Minibinder mutants against a rhodanese-like domain-containing protein

The target was a rhodanese-like domain-containing protein from Angelakisella massiliensis, possibly one domain of it.

Target sequence: MEHKSFQGMILVDVRSQEEYEAGALPGSIRLDCFDIQEDTVRLLLPDRNAPIGVFCHTGSRSAPAVLRLRQLGYTQVTDLGGLPLPGAEEEEENGGMDKSSPME

Starting binder sequence: MSKFYERIRENMQFFIDVNAERAKAIKDKEEGKRLMLELRDFLLDFFRRNRKNPEFSPEEQELLKKEMDELIDKVLAEIEAQ

In silico complex, binder last:
Amino acid sequence: MEHKSFQGMILVDVRSQEEYEAGALPGSIRLDCFDIQEDTVRLLLPDRNAPIGVFCHTGSRSAPAVLRLRQLGYTQVTDLGGLPLPGAEEEEENGGMDKSSPME
Amino acid sequence: MSKFYERIRENMQFFIDVNAERAKAIKDKEEGKRLMLELRDFLLDFFRRNRKNPEFSPEEQELLKKEMDELIDKVLAEIEAQ
């Protein structure tokens, strides 16, 4: 039985460092979404044709990150969107519905 | 403006533009607004993490934060007007 896990796929985590340290997908590469520029990215992802999957917590960061990687010449980049990972907001702050006041 | 400021401003504006397109495509307006407000929280975290960064002056930070808030408010208004 051949293994079907992540053969040839590189998983790129564009969440914050705090989120990554709280629980990361094993084998994923963390890339700071504010540091997507040619020199940094080519060091971490030297093969422009490798299959790359990009993810974050809710998808709001992976979408622009994918577009930046494509602009840098990466040919097989997939937006995986948000993945439910350990350490994502889970505990008490579910009361975020009270956000109607910050119009100052 | 410093080169660091210009790079961060361009990046944050790009994040806002991409997510504005996504948020306006969501049929539920409140969900679209929620996506933009989550982005705002993410951008504010960047300022918190760079509070002591000597390449990013307090004046540049205040100016950029105000500009980003204004851009997000415009997108929220556009979603409401749909």

Every structure and every binding effect reported here was predicted by computation; none was measured in a laboratory.

1. The first mutant carried V18Q in helix 1 of the starting design, which served as the baseline. Here is what V18Q was predicted to do to this binder: it lowered affinity, by a large margin. In the baseline, V18 packed against A63, P64 and L67 on a target helix. The mutant gave no reliable placement against the target, so its new contacts could not be read. Glutamine's polarity probably suited this largely nonpolar patch poorly. The baseline was unchanged.

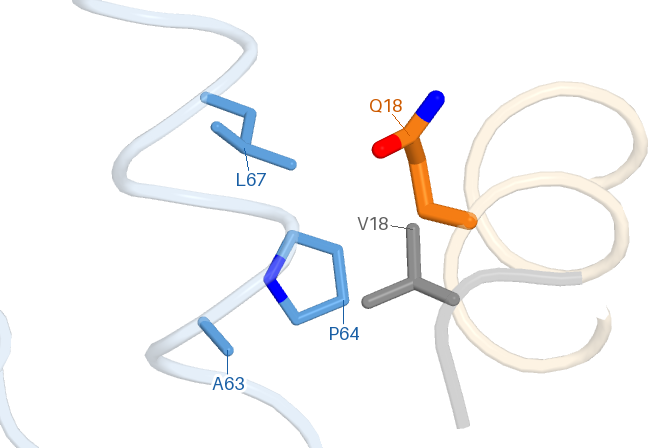
Close-up of V18Q, with the old side chain in gray, the new one in orange and target residues A63, P64 and L67 in blue. Here and below, any dashes link polar atoms that lie close in one sampled model; some don't hold up in repeat predictions, and the text doesn't count them.

2. The next mutation, E10K, was also in helix 1. With E10K made, binding to the target was predicted to be poorer. Binder residue E10 had formed a salt bridge with target residue R68. Lysine reversed the charge, placing a positive side chain where the partner was already positive, and repulsion is the likely reason for the loss. The mutant's own pose was not dependable, and the starting design remained the baseline.

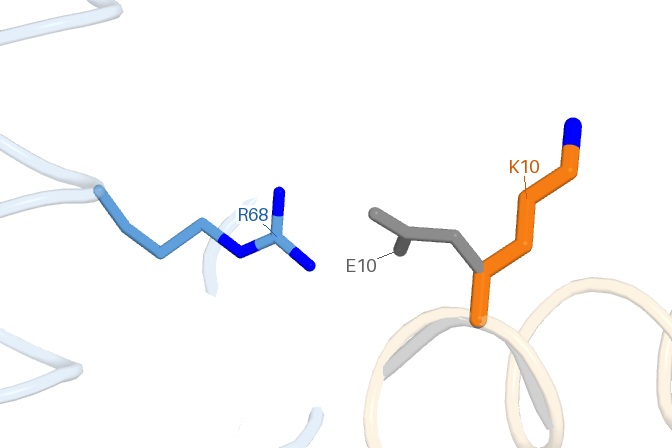
Close-up of E10K, laid onto the earlier design's pose, with target residue R68.

3. N11L replaced a polar helix 1 residue with a greasy one. The N11L mutant was assessed, and the predicted verdict was strongly detrimental. N11 had packed against F34, a target loop residue. Leucine might have been expected to favor that aromatic neighbor, but no trustworthy interface was predicted. Loss of the polar amide may have mattered, although the baseline contacts showed no hydrogen bond there. The mutant was not carried forward.

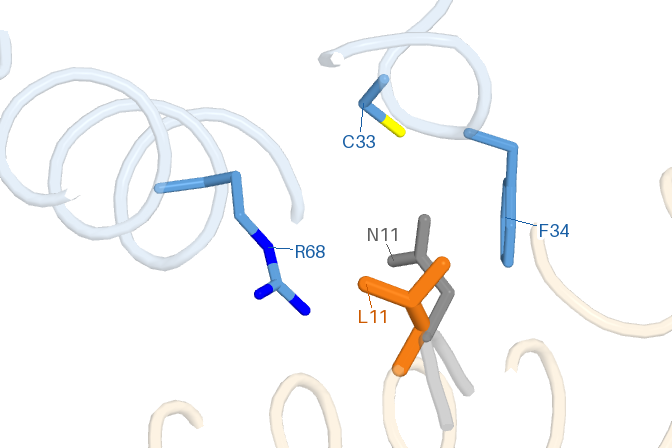
Close-up of N11L, with target residues C33, F34 and R68.

4. F42M/R49W changed two helix 2 positions together. This is what the pair was predicted to do to the binder: it left affinity about the same. F42 had touched C33, F34 and R61 of the target; M42 kept F34 and R61. R49 had bridged to target residue E18 while lying near the like-charged R30; W49 packed on Q17 instead. The binder also shifted, and its R7 gained a salt bridge with target residue D35. New contacts may have offset the lost ones, but the two mutations could not be separated. The baseline stayed as it was.

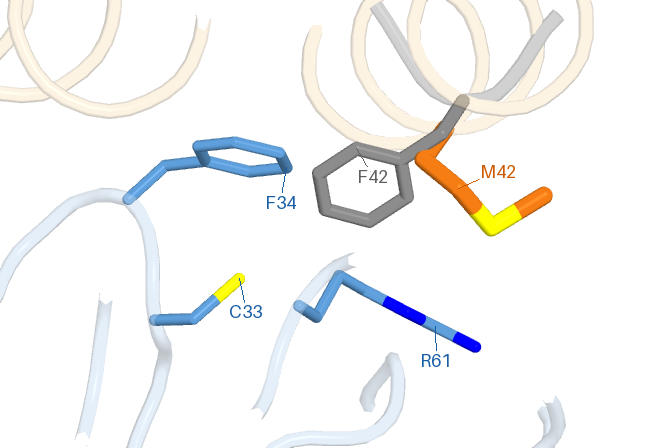
Close-up of F42M, with target residues C33, F34 and R61.

5. F14D/V18F altered two neighboring contact positions in helix 1. If F14D/V18F was made, binding to the target was predicted to be much poorer. F14 had packed on P64, L67 and R68, and V18 on A63, P64 and L67. No reliable pose replaced that arrangement. A charged aspartate was probably a poor substitute for an aromatic ring beside P64 and L67, but the pair does not show how much V18F contributed. The starting design was retained.

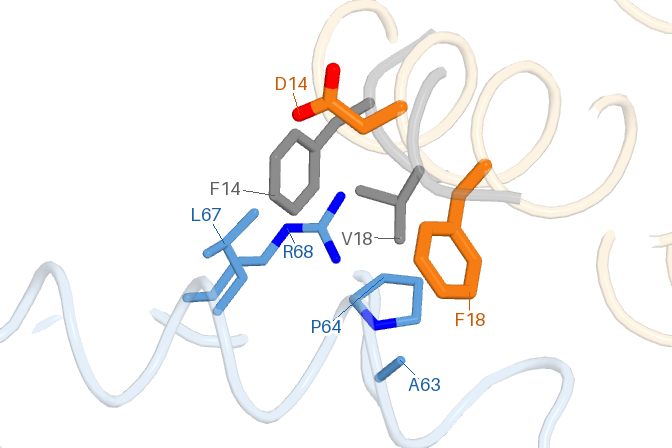
Close-up of V18F and F14D, with target residues A63, P64, L67 and R68.

6. V18G returned to helix 1 and removed the valine side chain. The V18G mutant was evaluated, with a predicted verdict of strongly detrimental. The baseline valine had filled space against A63, P64 and L67 of the target. Glycine had no side chain with which to do so, which probably accounts for much of the predicted loss; no settled interface emerged. The baseline did not change.

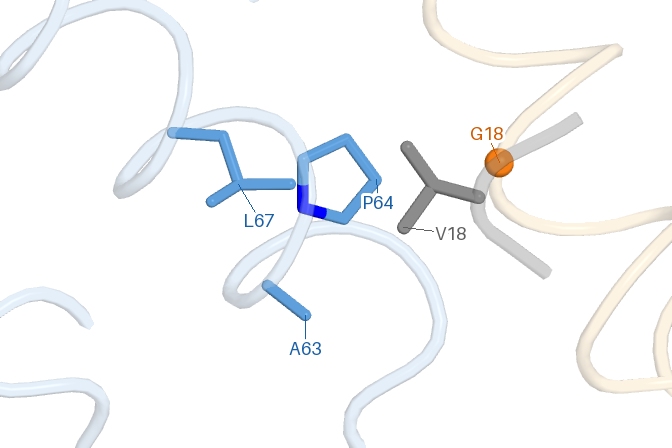
Close-up of V18G, with target residues A63, P64 and L67.

7. N11V/F46W combined a helix 1 mutation with one in helix 2. Here is the predicted effect of N11V/F46W on this binder: a large drop in affinity. Both original residues had packed against target residue F34. The mutant's placement was too uncertain to show whether either replacement did the same. Valine, like leucine in the earlier N11L mutant, removed the polar side chain at position 11, a possible cause, but the pair left F46W's share unresolved. It was set aside.

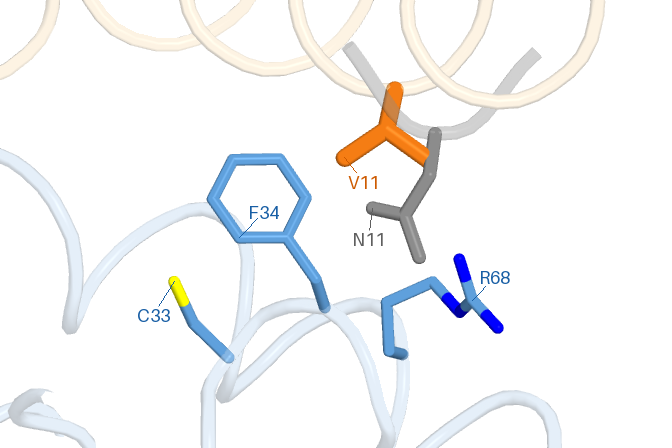
Close-up of N11V, with target residues C33, F34 and R68.

8. R22M replaced a charged helix 1 residue with a neutral one. With R22M in place, binding to the target was predicted to be poorer. The R22 side chain had hydrogen-bonded to the backbone of G59 in a target loop and had also packed on A63. Methionine could still offer nonpolar contact but could not replace that hydrogen bond, the likely source of the loss. Its pose was unreliable, and the starting design stayed in use.

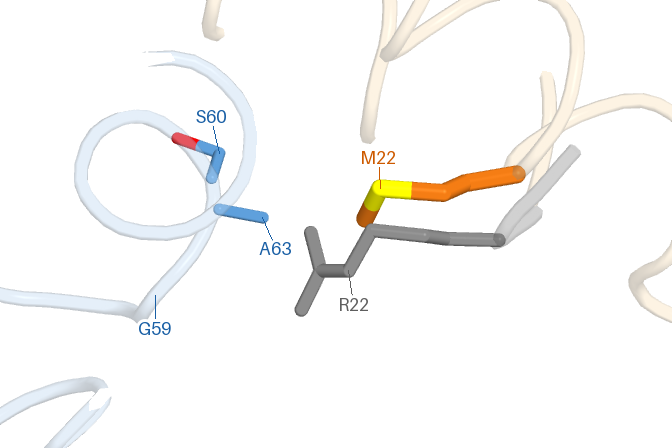
Close-up of R22M, with target residues G59, S60 and A63.

9. F14L tested a smaller hydrophobic residue in helix 1. The F14L mutant was examined; the predicted verdict was strongly detrimental. F14 had packed across P64, L67 and R68 of the target. Leucine kept the nonpolar character but lacked the aromatic ring, suggesting that greasiness alone was not enough here. No dependable new contacts were available to test that inference. The baseline again stood.

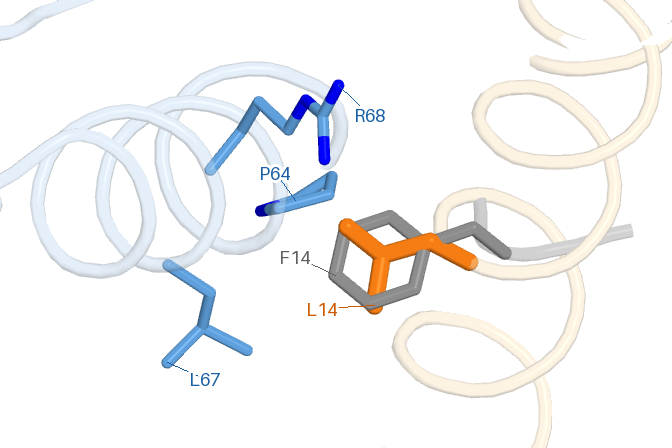
Close-up of F14L, with target residues P64, L67 and R68.

10. F14Y/F42E changed one aromatic residue in each of helices 1 and 2. The pair was predicted to affect this binder by lowering affinity sharply. F14 had covered P64, L67 and R68, while F42 had contacted C33, F34 and R61. Tyrosine added a polar hydroxyl and glutamate a negative charge, either of which may have disturbed these contacts. The interface was not confidently placed, so neither mutation could be blamed separately. The baseline was kept.

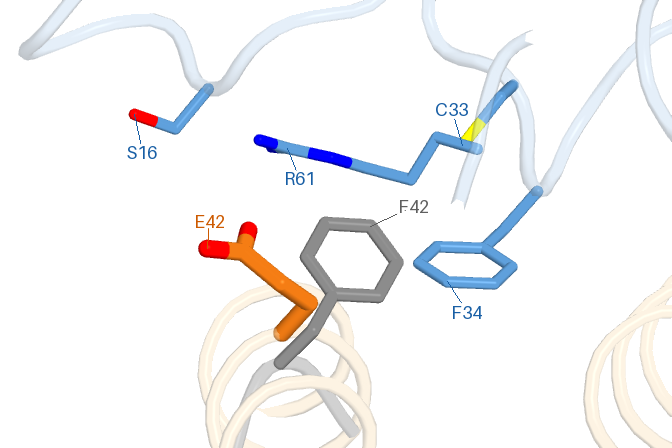
Close-up of F42E, with target residues S16, C33, F34 and R61.

11. F15M/K65R paired a helix 1 mutation with one in helix 3. With F15M/K65R made, binding to the target was predicted to be better. F15 had packed on C33, R61 and P64; M15 kept C33 and P64 and exchanged R61 for F34. Position 65 had no steady target contact before or after. Methionine's flexible, nonpolar side chain may have suited this patch, though the pair was never separated. Elsewhere, I8 gained contact with F34 as M12 lost it. This mutant became the new baseline.

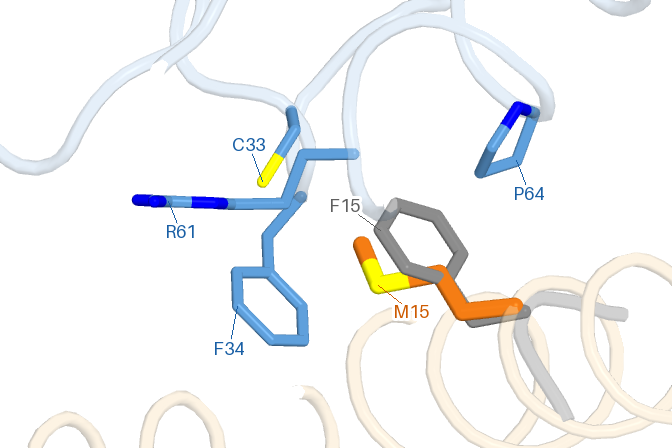
Close-up of F15M, with target residues C33, F34, R61 and P64.

12. N19Y introduced a large aromatic residue into helix 1 of the new baseline. The N19Y mutant was judged, and the predicted verdict was strongly detrimental. The N19 side chain had hydrogen-bonded to the backbone of target residue S60 and packed against that residue. Tyrosine was much bulkier and probably did not fit the same close arrangement. Its interface could not be assigned with confidence. The F15M/K65R design remained the baseline.

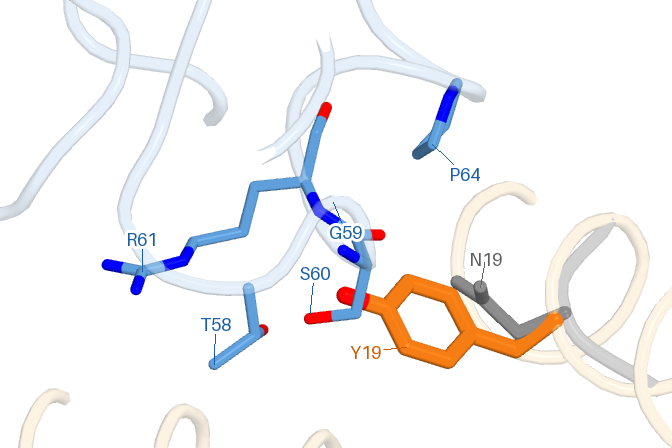
Close-up of N19Y, laid onto the earlier design's pose, with target residues T58, G59, S60, R61 and P64.

13. E38Q neutralized an acidic residue in helix 2. Here is what E38Q was predicted to do to this binder: it kept affinity about the same. E38 had only grazed target residue T58, whereas Q38 packed against it more clearly. The unfavorable proximity of the binder's D45 to target residue E18, both acidic, also disappeared. Since T58 is uncharged, losing the glutamate's charge probably cost little. The mutant was not adopted.

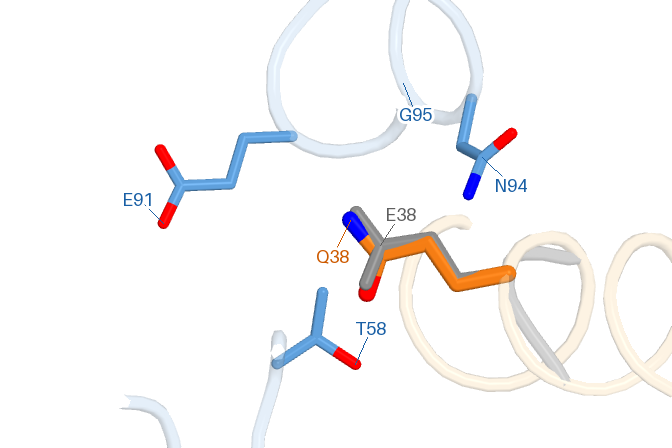
Close-up of E38Q, with the old binder laid onto the new pose and target residues T58, E91, N94 and G95.

14. L39K placed a charged residue in helix 2. If L39K was made, binding to the target was predicted to be much poorer. L39 had made only marginal contact with target residue S60, so the lost contact did not explain so large an effect. The mutant had no well-defined pose, leaving the cause open. The baseline was unaffected.

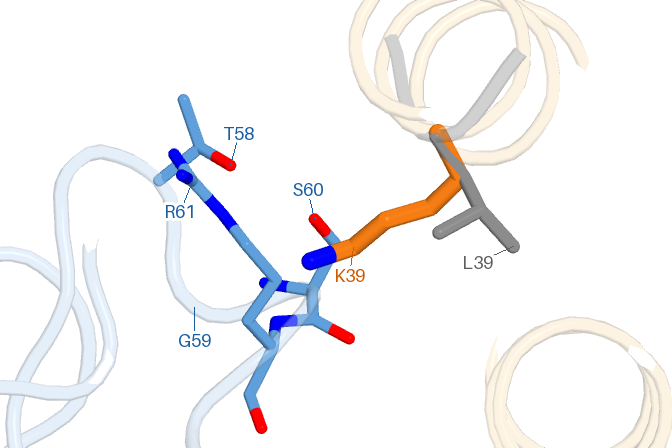
Close-up of L39K, laid onto the earlier design's pose, with target residues T58, G59, S60 and R61.

15. F14I placed a branched aliphatic residue in helix 1. The F14I mutant was assessed, with a predicted verdict of strongly detrimental. The phenylalanine had packed on P64, L67 and R68 of the target. Isoleucine was hydrophobic but not aromatic, and the result agreed with the earlier F14L mutant: the ring itself appeared to matter. No reliable replacement contacts were seen, and the baseline was retained.

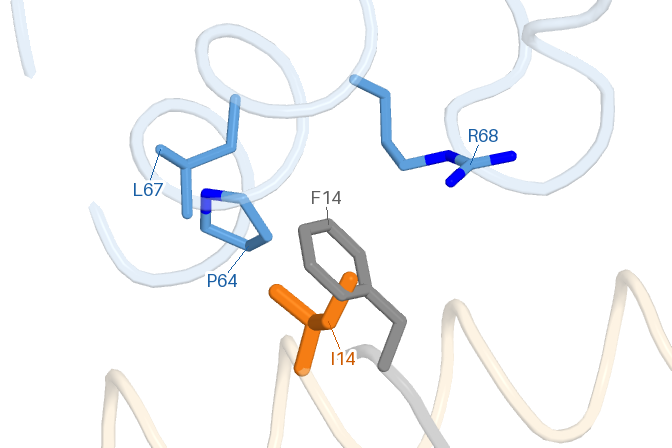
Close-up of F14I, with target residues P64, L67 and R68.

16. E10S/F14L changed two helix 1 positions. The predicted effect of E10S/F14L on this binder was a large loss of affinity. This time the contacts were readable: S10 replaced the salt bridge to R68 with a hydrogen bond, and L14 kept L67 and R68 but lost P64. V18 also lost L67, despite new hydrogen bonds from N11 to R68 and E38 to T58. Reduced nonpolar contact may have contributed, but E10S's share was not isolated. The baseline stayed in place.

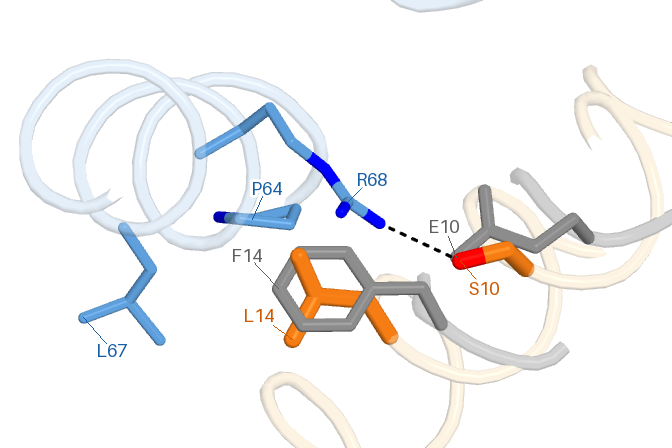
Close-up of F14L and E10S, with target residues P64, L67 and R68.

17. F42T put a smaller, polar residue into helix 2. With F42T made, binding to the target was predicted to be better. F42 had packed on C33, F34 and R61; T42 retained only R61, and N11 lost its packing on F34. Fewer contacts did not explain the predicted gain, though the result suggested that a large aromatic residue was unnecessary here. F42T joined F15M/K65R in the new baseline.

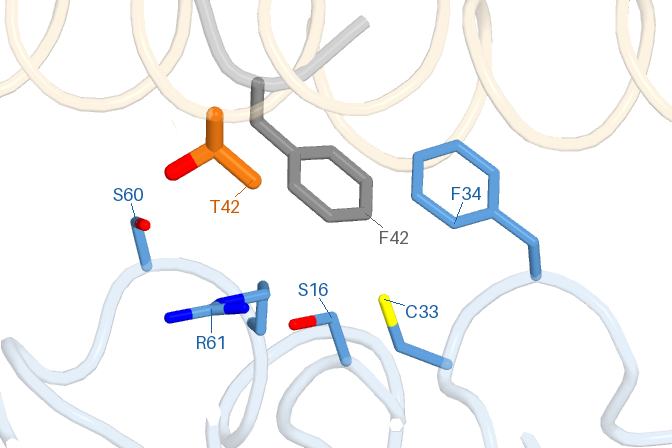
Close-up of F42T, with target residues S16, C33, F34, S60 and R61.

18. F46W enlarged an aromatic residue in helix 2. The F46W mutant was evaluated; the predicted verdict was beneficial. Both F46 and W46 packed on target residue F34, and tryptophan's larger aromatic surface may have strengthened that contact. D45 no longer sat near the like-charged E18, but R48 also lost its salt bridge with E18. F46W was carried forward.

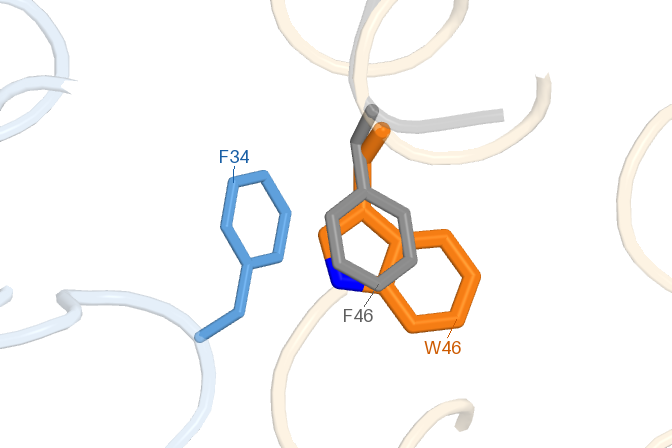
Close-up of F46W, with target residue F34.

The overall best design combined F15M, K65R, F42T and F46W, and its predicted binding was far better than that of the starting design.

Final binder sequence: MSKFYERIRENMQFMIDVNAERAKAIKDKEEGKRLMLELRDTLLDWFRRNRKNPEFSPEEQELLRKEMDELIDKVLAEIEAQ

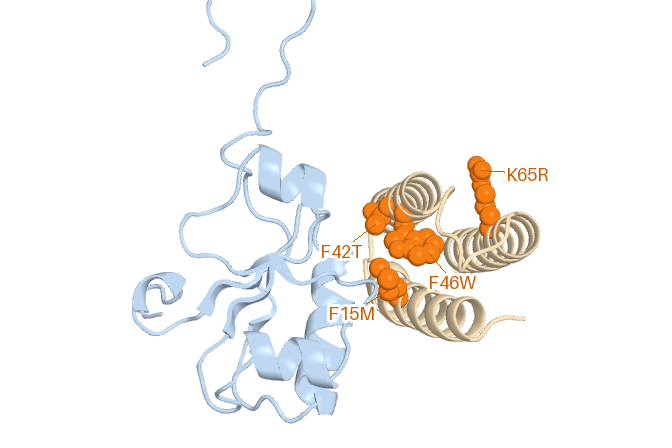
The whole final complex, with the target in pale blue, the binder in pale orange and the side chains that differ from the start shown as orange spheres.

What this target wants from a binder, according to these predictions, is a helix 1 that joins nonpolar packing to well-placed polar contacts. Phenylalanine at position 14 was favored against P64, L67 and R68; leucine and isoleucine each failed alone, while aspartate and tyrosine failed only in pairs. Valine at 18 suited A63, P64 and L67; glycine and glutamine were poor choices, and phenylalanine remained unresolved.

The polar positions were equally selective. An acid at 10 suited R68, and lysine should be avoided. Asparagine at 19 and arginine at 22 were favored for their hydrogen bonds to the backbones of S60 and G59. Asparagine at 11 was also worth keeping: leucine failed alone and valine failed in a pair, while in the final model N11 hydrogen-bonded to R68 and to the backbone of F34.

Around F34, the predictions favored tryptophan at 46 in the later baseline and methionine at 15, although the latter was tested only with K65R. Position 42 favored threonine over phenylalanine; glutamate there was doubtful, having failed alongside F14Y. Position 38 accepted glutamate or glutamine, but lysine at 39 should be avoided, for reasons the contacts did not reveal. Salt bridges to E18 appeared dispensable, since the final model had none.